Shaping an antibody against a SpoIIAA-like protein

How does one antibody surface cover both oily side chains and charged ones? This largely helical site on a SpoIIAA-like protein from Actinomycetes has aromatic and aliphatic residues that gain from burial, alongside carboxylates that are costly to bury without a polar partner. Nobody has measured binding here: every structure and outcome is a computed prediction.

The target sequence is: MLATLPDAPANVLAFRAVGSVHADDYRTVLDPAIDRVIADGGTVNLALVFGDDFDGYSFGALWQDARLESKPATSWGRIALITDHTAVAEIIHAIAFLFPCELQIFRTSAKDKAMTWASRAPERPTRTDAAP

The starting antibody Fv is: VH: EVQLQQSGPELVQPGASVKISCKTSGYTSRRYIIHWVKQSHGKSLEWIGGIIAVIGETSYKQSFKDKATLTVDKSSSTAYMELNSLTSEDSAVYYCATNNLDYWGQGTLVTVSA VL: DILLTQSPAILSVSPGERVSFSCRASQSVRSELHWFQQRINGSPRLLIEYASTLQSGIPSRFSGSGSGTDFTLTINSVESEDIADYYCQQDSGSVLTFGSGTKLEIK

Co-folded model of the target and the binder:
């Protein structure tokens, strides 16, 4: 399940992954929230928390996550991934080069710092912002 | 167009191993999943496991955990399934499929001789 | 593992008839239930994802409905090319599972 975090900055989409994350969490919660930001002309800033109550992604959810790369690359701002799970951090580091935007991993003790960082404009352009 | 091309039929003896290949083409995303599915003659489909191509992470149905090994060669876009210690119960058609099972290979017939 | 029970095992209908396939899950799969067609000597083909979303290139005579534990695939007017086995499949659990299938025969 992706549960909305209540105390995130107004310009950050923030969720906690609780138990198993399913394709419907992406289809009914995350994807519509992203599309609303894009439709409003905004920048998609995202924070995901993987705490002790996170059990993993279904294969359906992994595919829905991969389909997010179909969103306009110029719409992405910053992605904060907040986890103490070593396995999650290692997977994210291995695939970070696939993301068109600034992505940073934070420990759960730095959750507030992660939210603040995600709320700010990228320090450098995205990899595709030079292409009209 | 996405295509999955599997290796040809295998006739093997009991106790042997077999390695089936599945080559993907036409995919633009490197974040894809390859699933493997068994279909015994006249029976339903049974999921064996899946592999996340970019990182090689696998998950298996418990009954196949000691039977099947999934790997991927990213440079050739080819996924592999190795079946060990073959018995007549392993005689089946084996499919590879992508992601949400949207594209399927043509199937590989494995026959374990008595 | 989530058990998918398909009924009936065989449907025998005349061309032009409406037919419905039933799939029941042993626990809620939300909308994460998908339908496949497999013609003789063919690979499975995805027809419907997420209970009711028709795949590109699939004829509009196919439709799906349901949520939770009870799901239905419907062919509004059966054609001879629809002779096949039909499977439901879920990816809501930790492993993927398929139903036992329903064979469609045309009289």
């Amino acid at each position: 399940m992706l549960a909305t975090l209540p105390d995130a900055p107004a310009n950050v989409l923030a969720f906690r992954a609780v138990g198993s994350v399913h394709a419907d969490d992406y289809r009914t919660v995350l994807d519509p929230a992203i599309d609303r930001v894009i439709a409003d002309g905004g920048t998609v800033n995202l924070a995901l928390v993987f705490g002790d109550d996170f059990d993993g992604y279904s294969f359906g959810a992994l595919w829905q996550d991969a389909r997010l790369e179909s969103k306009p690359a110029t719409s992405w701002g910053r992605i904060a991934l907040i986890t103490d799970h070593t396995a999650v951090a290692e997977i994210i580091h291995a695939i970070a080069f696939l993301f068109p935007c600034e992505l940073q991993i934070f420990r759960t003790s730095a959750k507030d710092k992660a939210m603040t960082w995600a709320s700010r404009a990228p320090e450098r352009p995205t990899r595709t912002d030079a292409a009209p | 167009e996405v295509q999955l091309q599997q290796s040809g039929p295998e006739l093997v003896q009991p106790g042997a191993s077999v390695k089936i290949s599945c080559k993907t083409s036409g995919y633009t995303s490197r974040r894809y999943i390859i699933h493997w599915v068994k279909q015994s003659h006249g029976k339903s489909l049974e999921w064996i496991g899946g592999i996340i191509a970019v990182i090689g992470e696998t998950s298996y149905k418990q009954s196949f955990k000691d039977k099947a090994t999934l790997t991927v060669d990213k440079s050739s876009s080819t996924a592999y399934m190795e079946l060990n210690s073959l018995t007549s119960e392993d005689s089946a058609v084996y499919y590879c499929a992508t992601n949400n099972l949207d594209y399927w290979g043509q199937g590989t017939l494995v026959t374990v001789s008595a | 593992d989530i058990l998918l029970t398909q009924s009936p095992a065989i449907l025998s209908v005349s061309p032009g008839e409406r037919v419905s396939f039933s799939c029941r899950a042993s626990q809620s799969v939300r909308s994460e239930l998908h339908w496949f067609q497999q013609r003789i000597n063919g690979s499975p083909r995805l027809l419907i994802e997420y209970a009711s979303t028709l795949q590109s290139g699939i004829p509009s005579r196919f439709s799906g409905s349901g949520s939770g534990t009870d799901f239905t695939l419907t062919i509004n007017s059966v054609e001879s090319e629809d002779i096949a086995d039909y499977y439901c499949q879920q990816d809501s659990g930790s492993v993927l599972t398929f139903g036992s299938g329903t064979k469609l025969e045309i009289k």

Antibody residues carry H: or L: for the heavy or light chain, target residues have no prefix, and numbering is sequential along each chain. Each trial modifies the baseline, the best design so far, and is compared with it.

We begin with H:Asn99Lys and L:Tyr50Gln. The asparagine rests on Trp63, while the tyrosine lies against Ala23 and Arg27 and hydrogen-bonds to Gln64. On the target, the prediction is a severe impairment. No reliable binding arrangement emerges, perhaps because a flexible glutamine cannot replace the ring's broad surface.

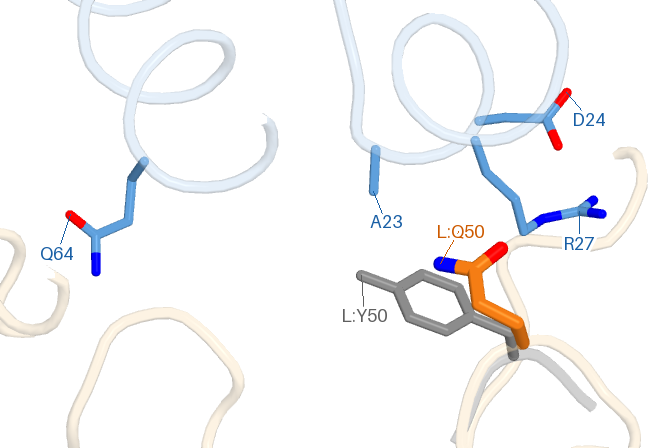
L:Tyr50Gln near Ala23, Arg27 and Gln64, with the old side chain gray, the new one orange and target residues blue. These views use one predicted model apiece and draw its polar contacts as dashes; a bond that most other predictions lack is treated as absent in the text.

Next come H:Ile52Leu, L:Glu32Asp and L:Asp91Tyr. The isoleucine touches Leu62, the glutamate hydrogen-bonds to the Asp24 backbone, and the aspartate grazes Ser58 and Gly60. When evaluated, the set badly hurts predicted binding. The antibody cannot be placed with confidence, so we cannot say which substitution is responsible.

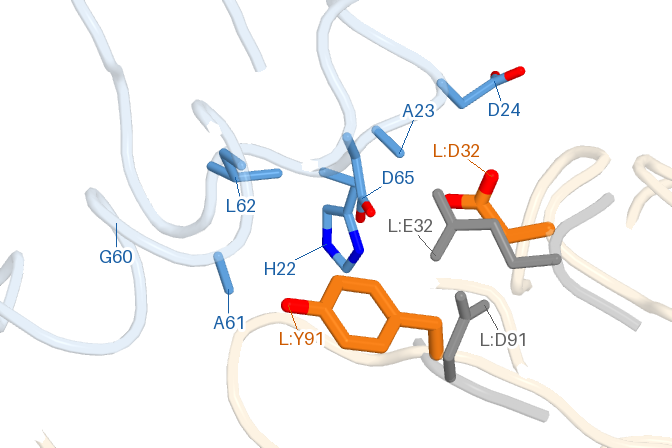
L:Glu32Asp and L:Asp91Tyr near Ala23, Asp24 and Gly60.

H:Ile33Leu and H:Ser59Thr alter neighbours of Phe59, while L:Glu32Tyr removes a carboxylate close to that of Asp24. Owing to these substitutions, the modelled complex weakens greatly, and its geometry becomes uncertain. Any relief of charge repulsion is apparently outweighed, possibly by the lost backbone hydrogen bond or a poorer fit around Phe59.

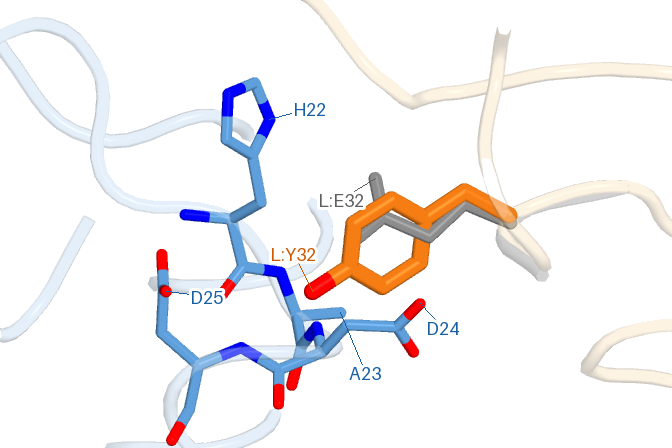
L:Glu32Tyr, laid onto the baseline's pose, near His22, Ala23 and Asp24.

Consider H:Arg31His with L:Ser31Tyr. The arginine forms a salt bridge with Asp65 and touches Ala66 and Leu98, and the serine hydrogen-bonds to Asp24 and Arg27. The pair sharply worsens predicted binding, leaving no trustworthy structure. Histidine is shorter and mostly neutral, and tyrosine may be too large to reproduce the serine's bonds.

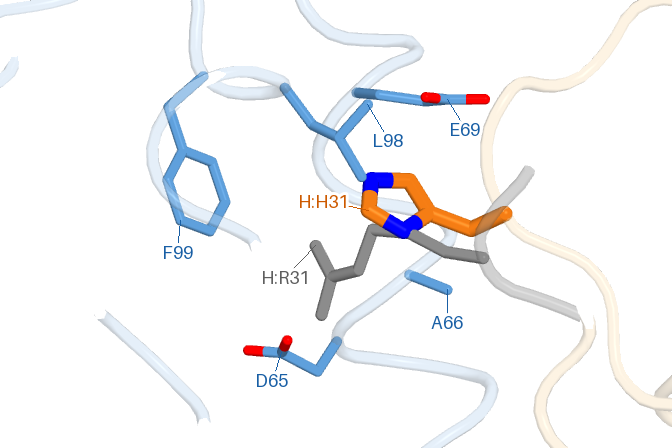
H:Arg31His near Asp65, Glu69 and Leu98.

Now take L:Thr53Asp and L:Ser92Tyr. The threonine only brushes Arg27, and the serine makes a backbone hydrogen bond with His22. Binding-wise, this variant is predicted to be improved, and it becomes the baseline. L:Asp53 forms a salt bridge with Arg27, and L:Tyr92 keeps the backbone bond while leaning on His22. L:Arg30 leaves His22 to pair with Asp24 and Asp25. Better charge matching and added packing could both contribute.

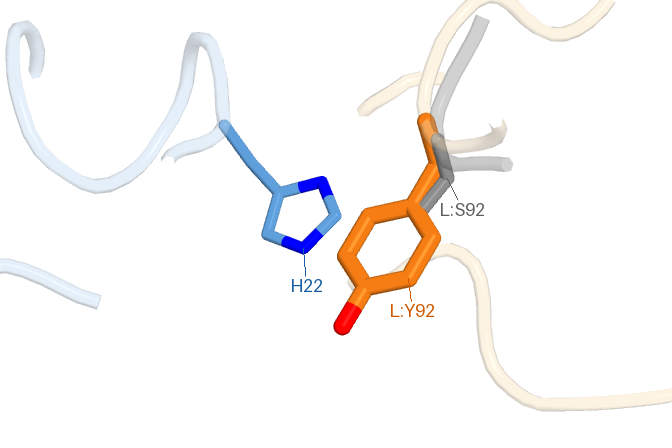
L:Ser92Tyr beside His22.

In H:Ile52Tyr with H:Glu57Tyr, the isoleucine sits on Leu62 and the glutamate has no lasting target contact. The computed verdict is a probable improvement, and both are carried forward. H:Tyr52 still meets Leu62, H:Tyr57 covers Phe59 and Leu62, and H:Ile33 now reaches Leu62 too. The rings plausibly shield more of this oily patch from water.

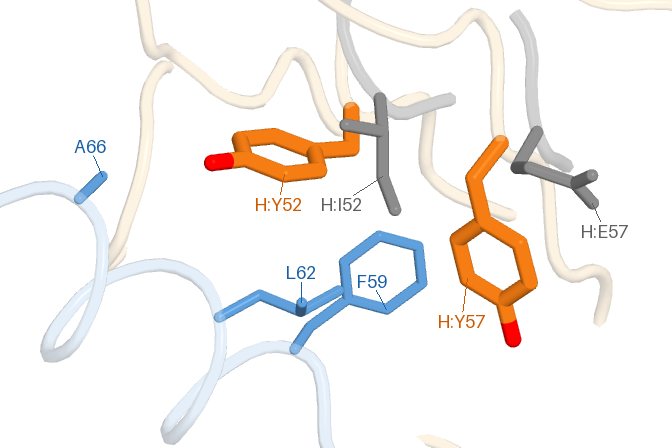
H:Ile52Tyr and H:Glu57Tyr beside Phe59 and Leu62.

The next trial combines H:His35Arg, H:Ile51Thr and L:Tyr50Trp. The histidine contacts Phe59, the isoleucine skims it, and the tyrosine spans Ala23, Arg27 and Gln64. Evaluation shows heavy damage to predicted binding. There is no dependable structure to inspect, but arginine may crowd Phe59, and tryptophan lacks tyrosine's hydroxyl.

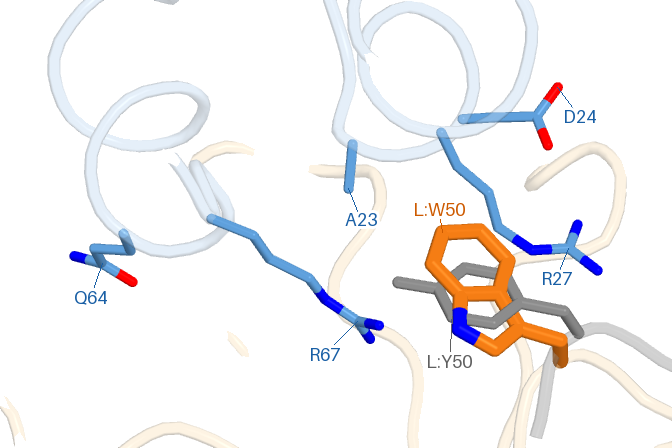
L:Tyr50Trp near Ala23, Arg27 and Gln64.

H:Ser29Ile, H:Tyr52Leu and L:Tyr92Leu replace a hydrogen-bond partner of Glu69 and the rings on Leu62 and His22. With these, the modelled complex weakens. H:Ile29 touches Trp63 instead, H:Leu52 hardly reaches the target, and H:Tyr57 slips off Leu62. L:Leu92 keeps its His22 contacts, although L:Ser31 loses a bond to Asp24. The lost hydrogen bonds and thinner cover on Leu62 are likely causes.

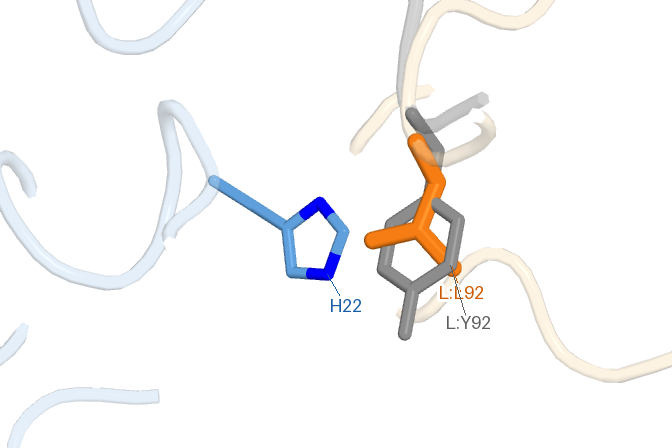
L:Tyr92Leu beside His22.

Consider H:Tyr57Gly and L:Tyr50Val, which remove one ring from Phe59 and Leu62 and another from Ala23, Arg27 and Gln64. Together they make predicted binding far worse, with no settled placement. Both chains presumably give up buried surface at once.

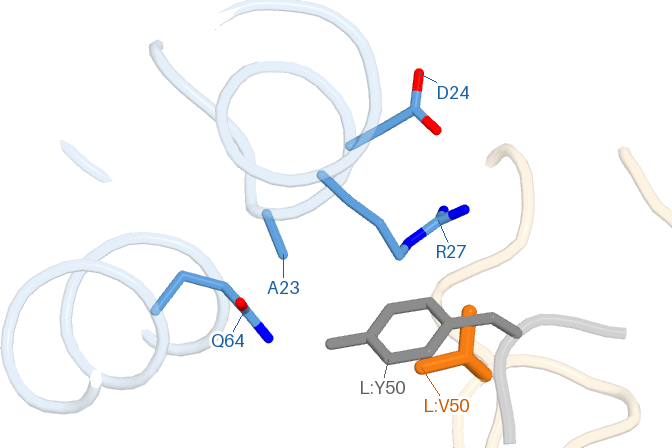
L:Tyr50Val near Ala23, Arg27 and Gln64.

H:Gly50Arg and H:Asn99Asp change a glycine at the edge of Phe59 and the asparagine on Trp63. This variant's expected binding is greatly impaired. No convincing complex forms, which may reflect the cost of burying charges against aromatic residues, or simply arginine's bulk.

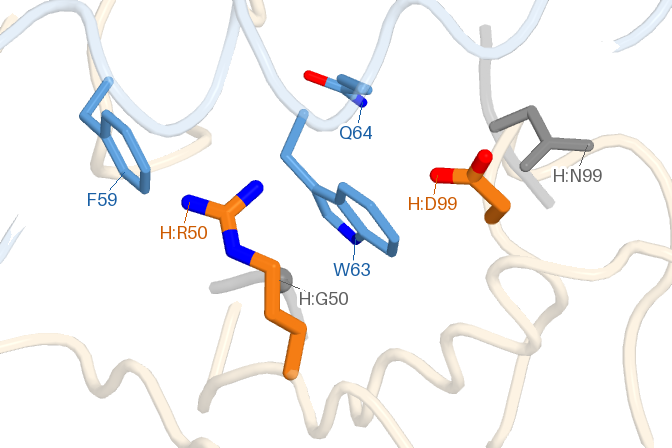
H:Asn99Asp and H:Gly50Arg near Phe59, Trp63 and Gln64.

We turn to H:Arg31Tyr and L:Asp91Asn. The arginine now pairs with both Asp65 and Glu69, and the aspartate lies lightly against Ser58 and Gly60. The model reports a large impairment. H:Tyr31 still touches Ala66 and Leu98, but the salt bridges vanish, as do contacts elsewhere with Phe59, Leu62 and Ile95. L:Asn91 gains a backbone hydrogen bond with Gly60, seemingly too little to compensate.

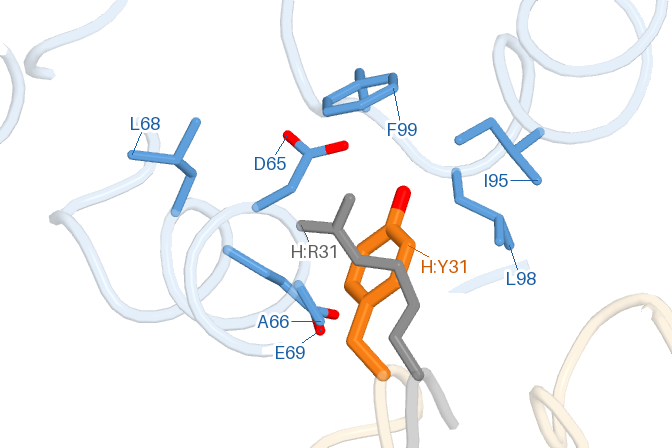
H:Arg31Tyr near Asp65, Glu69 and Leu98.

H:Tyr32Leu, H:Gly56Asp and L:Ser52Thr all replace residues with no persistent target contact. On evaluation they help predicted binding, and all join the baseline. The new residues make no steady contact either. However, H:Arg30 reaches Phe97, and H:Arg31 gives up its Asp65 salt bridge while gaining packing on Glu69 and a hydrogen bond to the Leu98 backbone. The loops may be repositioned, but the contacts do not reveal which substitution matters.

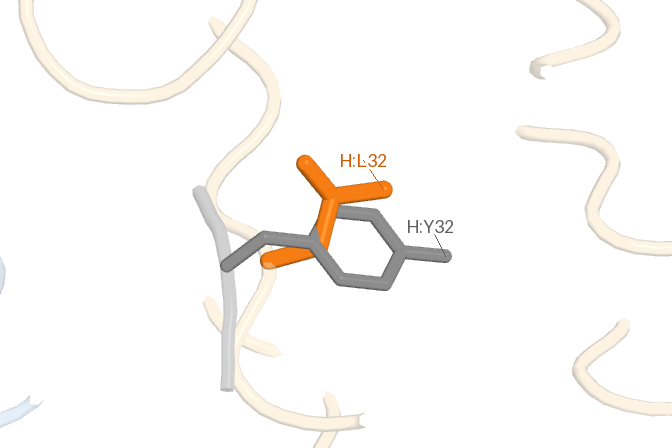
H:Tyr32Leu, with no target residue close enough to be drawn.

Next are H:Ile51Val, H:Ile55Leu and L:Tyr50Ala. H:Ile51 skims Phe59, H:Ile55 nestles among Leu62, Ile91 and Ile95, and the tyrosine holds Ala23, Arg27 and Gln64. As a result of the three, the computed complex weakens. H:Val51 still skims Phe59, but H:Leu55 retains only Ile91 and L:Ala50 only Arg27. The L:Asp53 salt bridge and the Phe97 contact also go. Leucine is an isomer of isoleucine, so branching appears to matter for fit here.

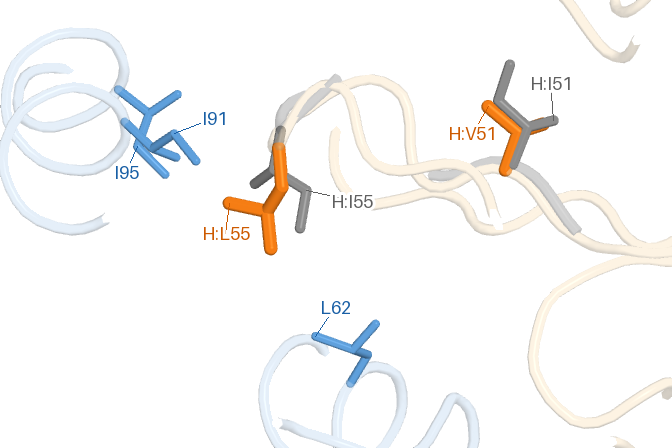
H:Ile55Leu and H:Ile51Val, shown with Leu62, Ile91 and Ile95.

Consider H:Arg31Met, H:His35Leu and L:Tyr92Ser, whose original residues engage Glu69 and the Leu98 backbone, Phe59, and His22, respectively. They worsen predicted binding drastically. The antibody shifts: H:Met31 settles on Ile95 and Leu98, H:Leu35 touches Phe59 and Trp63, and L:Ser92 hydrogen-bonds to His22 without packing against it. H:Ile33 leaves Phe59 and Leu62. New oily contacts seem a poor exchange for the lost salt bridge and packing.

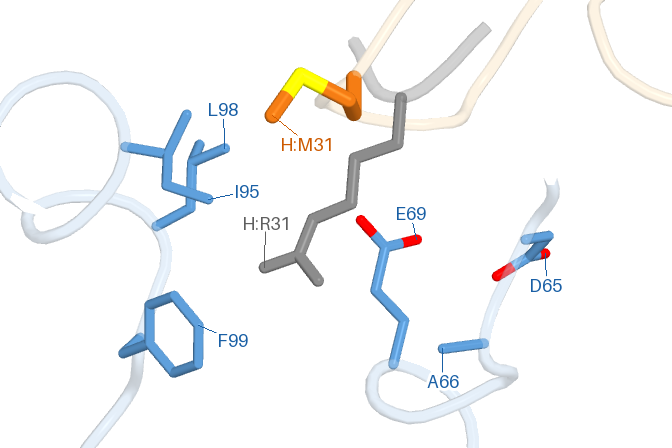
H:Arg31Met near Glu69, Ile95 and Leu98.

L:Asp91Phe and L:Leu96Val alter residues resting on Gly60 and Phe59, respectively. In the model, this variant binds far more poorly. L:Phe91 adds contact with Ala23, but the shorter L:Val96 loses Phe59, and H:Arg31 loses its bond to Leu98. Uncovering Phe59 may cost more than the new ring provides.

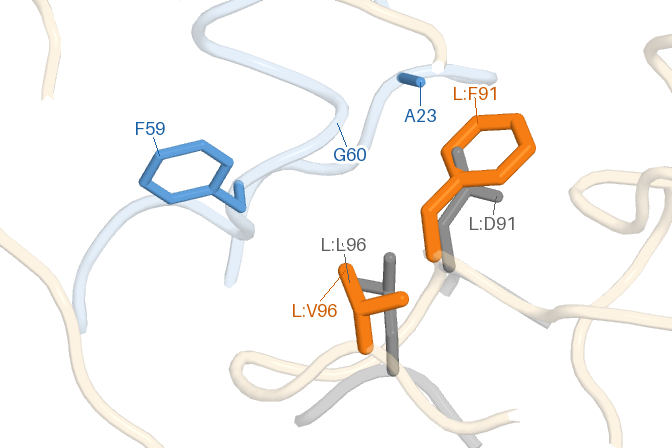
L:Asp91Phe and L:Leu96Val near Ala23, Phe59 and Gly60.

Now take H:Ser29His, H:Ser59Asn and L:Asp91Tyr, where the existing residues meet Glu69, Phe59 and Gly60 in turn. The forecast is a major impairment. H:His29 touches Glu69 without a hydrogen bond, H:Asn59 loses Phe59, and L:Tyr91 moves to Ala61. H:Arg30 and H:Arg31 also lose contacts, suggesting that the larger side chains unseat the interface.

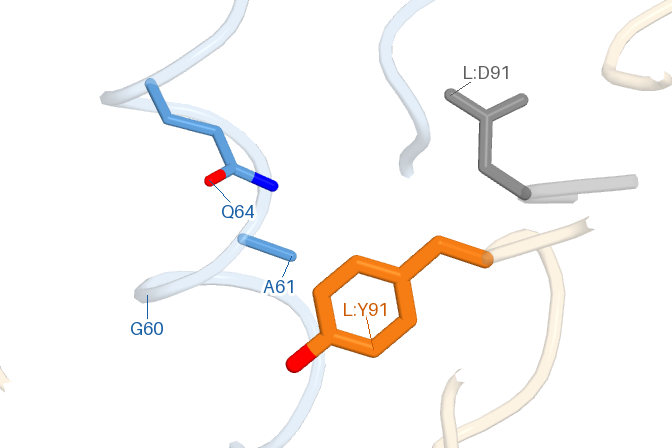
L:Asp91Tyr near Gly60, Ala61 and Gln64.

The best design overall carries H:Tyr32Leu, H:Ile52Tyr, H:Gly56Asp, H:Glu57Tyr, L:Ser52Thr, L:Thr53Asp and L:Ser92Tyr. It is predicted to bind far better than the starting antibody, with a confidently modelled interface.

Its sequence is: VH: EVQLQQSGPELVQPGASVKISCKTSGYTSRRLIIHWVKQSHGKSLEWIGGIYAVIDYTSYKQSFKDKATLTVDKSSSTAYMELNSLTSEDSAVYYCATNNLDYWGQGTLVTVSA VL: DILLTQSPAILSVSPGERVSFSCRASQSVRSELHWFQQRINGSPRLLIEYATDLQSGIPSRFSGSGSGTDFTLTINSVESEDIADYYCQQDYGSVLTFGSGTKLEIK

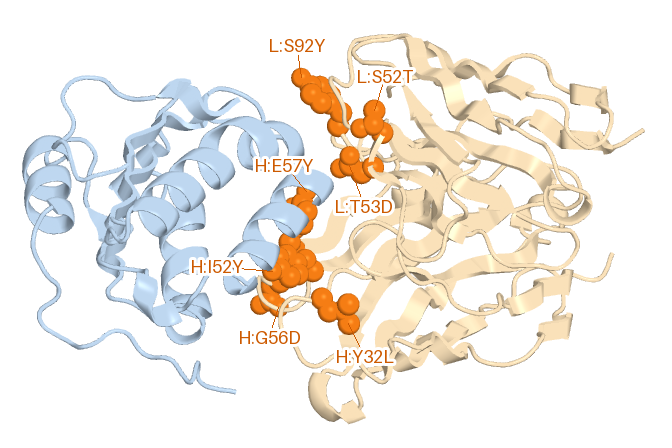
The whole final complex, with the target pale blue, the antibody pale orange and side chains that differ from the start as orange spheres.

So what does this target want? Substitutions always came in groups, so advice on single positions is inference. The predictions favor close, uncharged cover for Phe59, Leu62 and Trp63: tyrosines at H:52 and H:57, supported by H:Ile33, H:His35, H:Trp47, H:Ser59, H:Asn99, H:Asn100 and L:Leu96. H:Ile55 extends that cover to Ile91 and Ile95.

Around this patch, they favor matched polar partners. Glu69 takes H:Arg31 and the small hydroxyl of H:Ser29. Asp24 and Asp25 take L:Arg30, with L:Ser31 and L:Glu32 hydrogen-bonding at Asp24. Arg27 takes a carboxylate at L:53 and the ring of L:Tyr50, while His22 takes a tyrosine at L:92.

The predictions discourage new charges against Phe59 and Trp63, and any of the tested replacements for H:Arg31, L:Tyr50 or L:Asp91, however modest that aspartate's contact looks. Even conservative swaps deserve caution, since a shorter or differently branched side chain can miss its partner.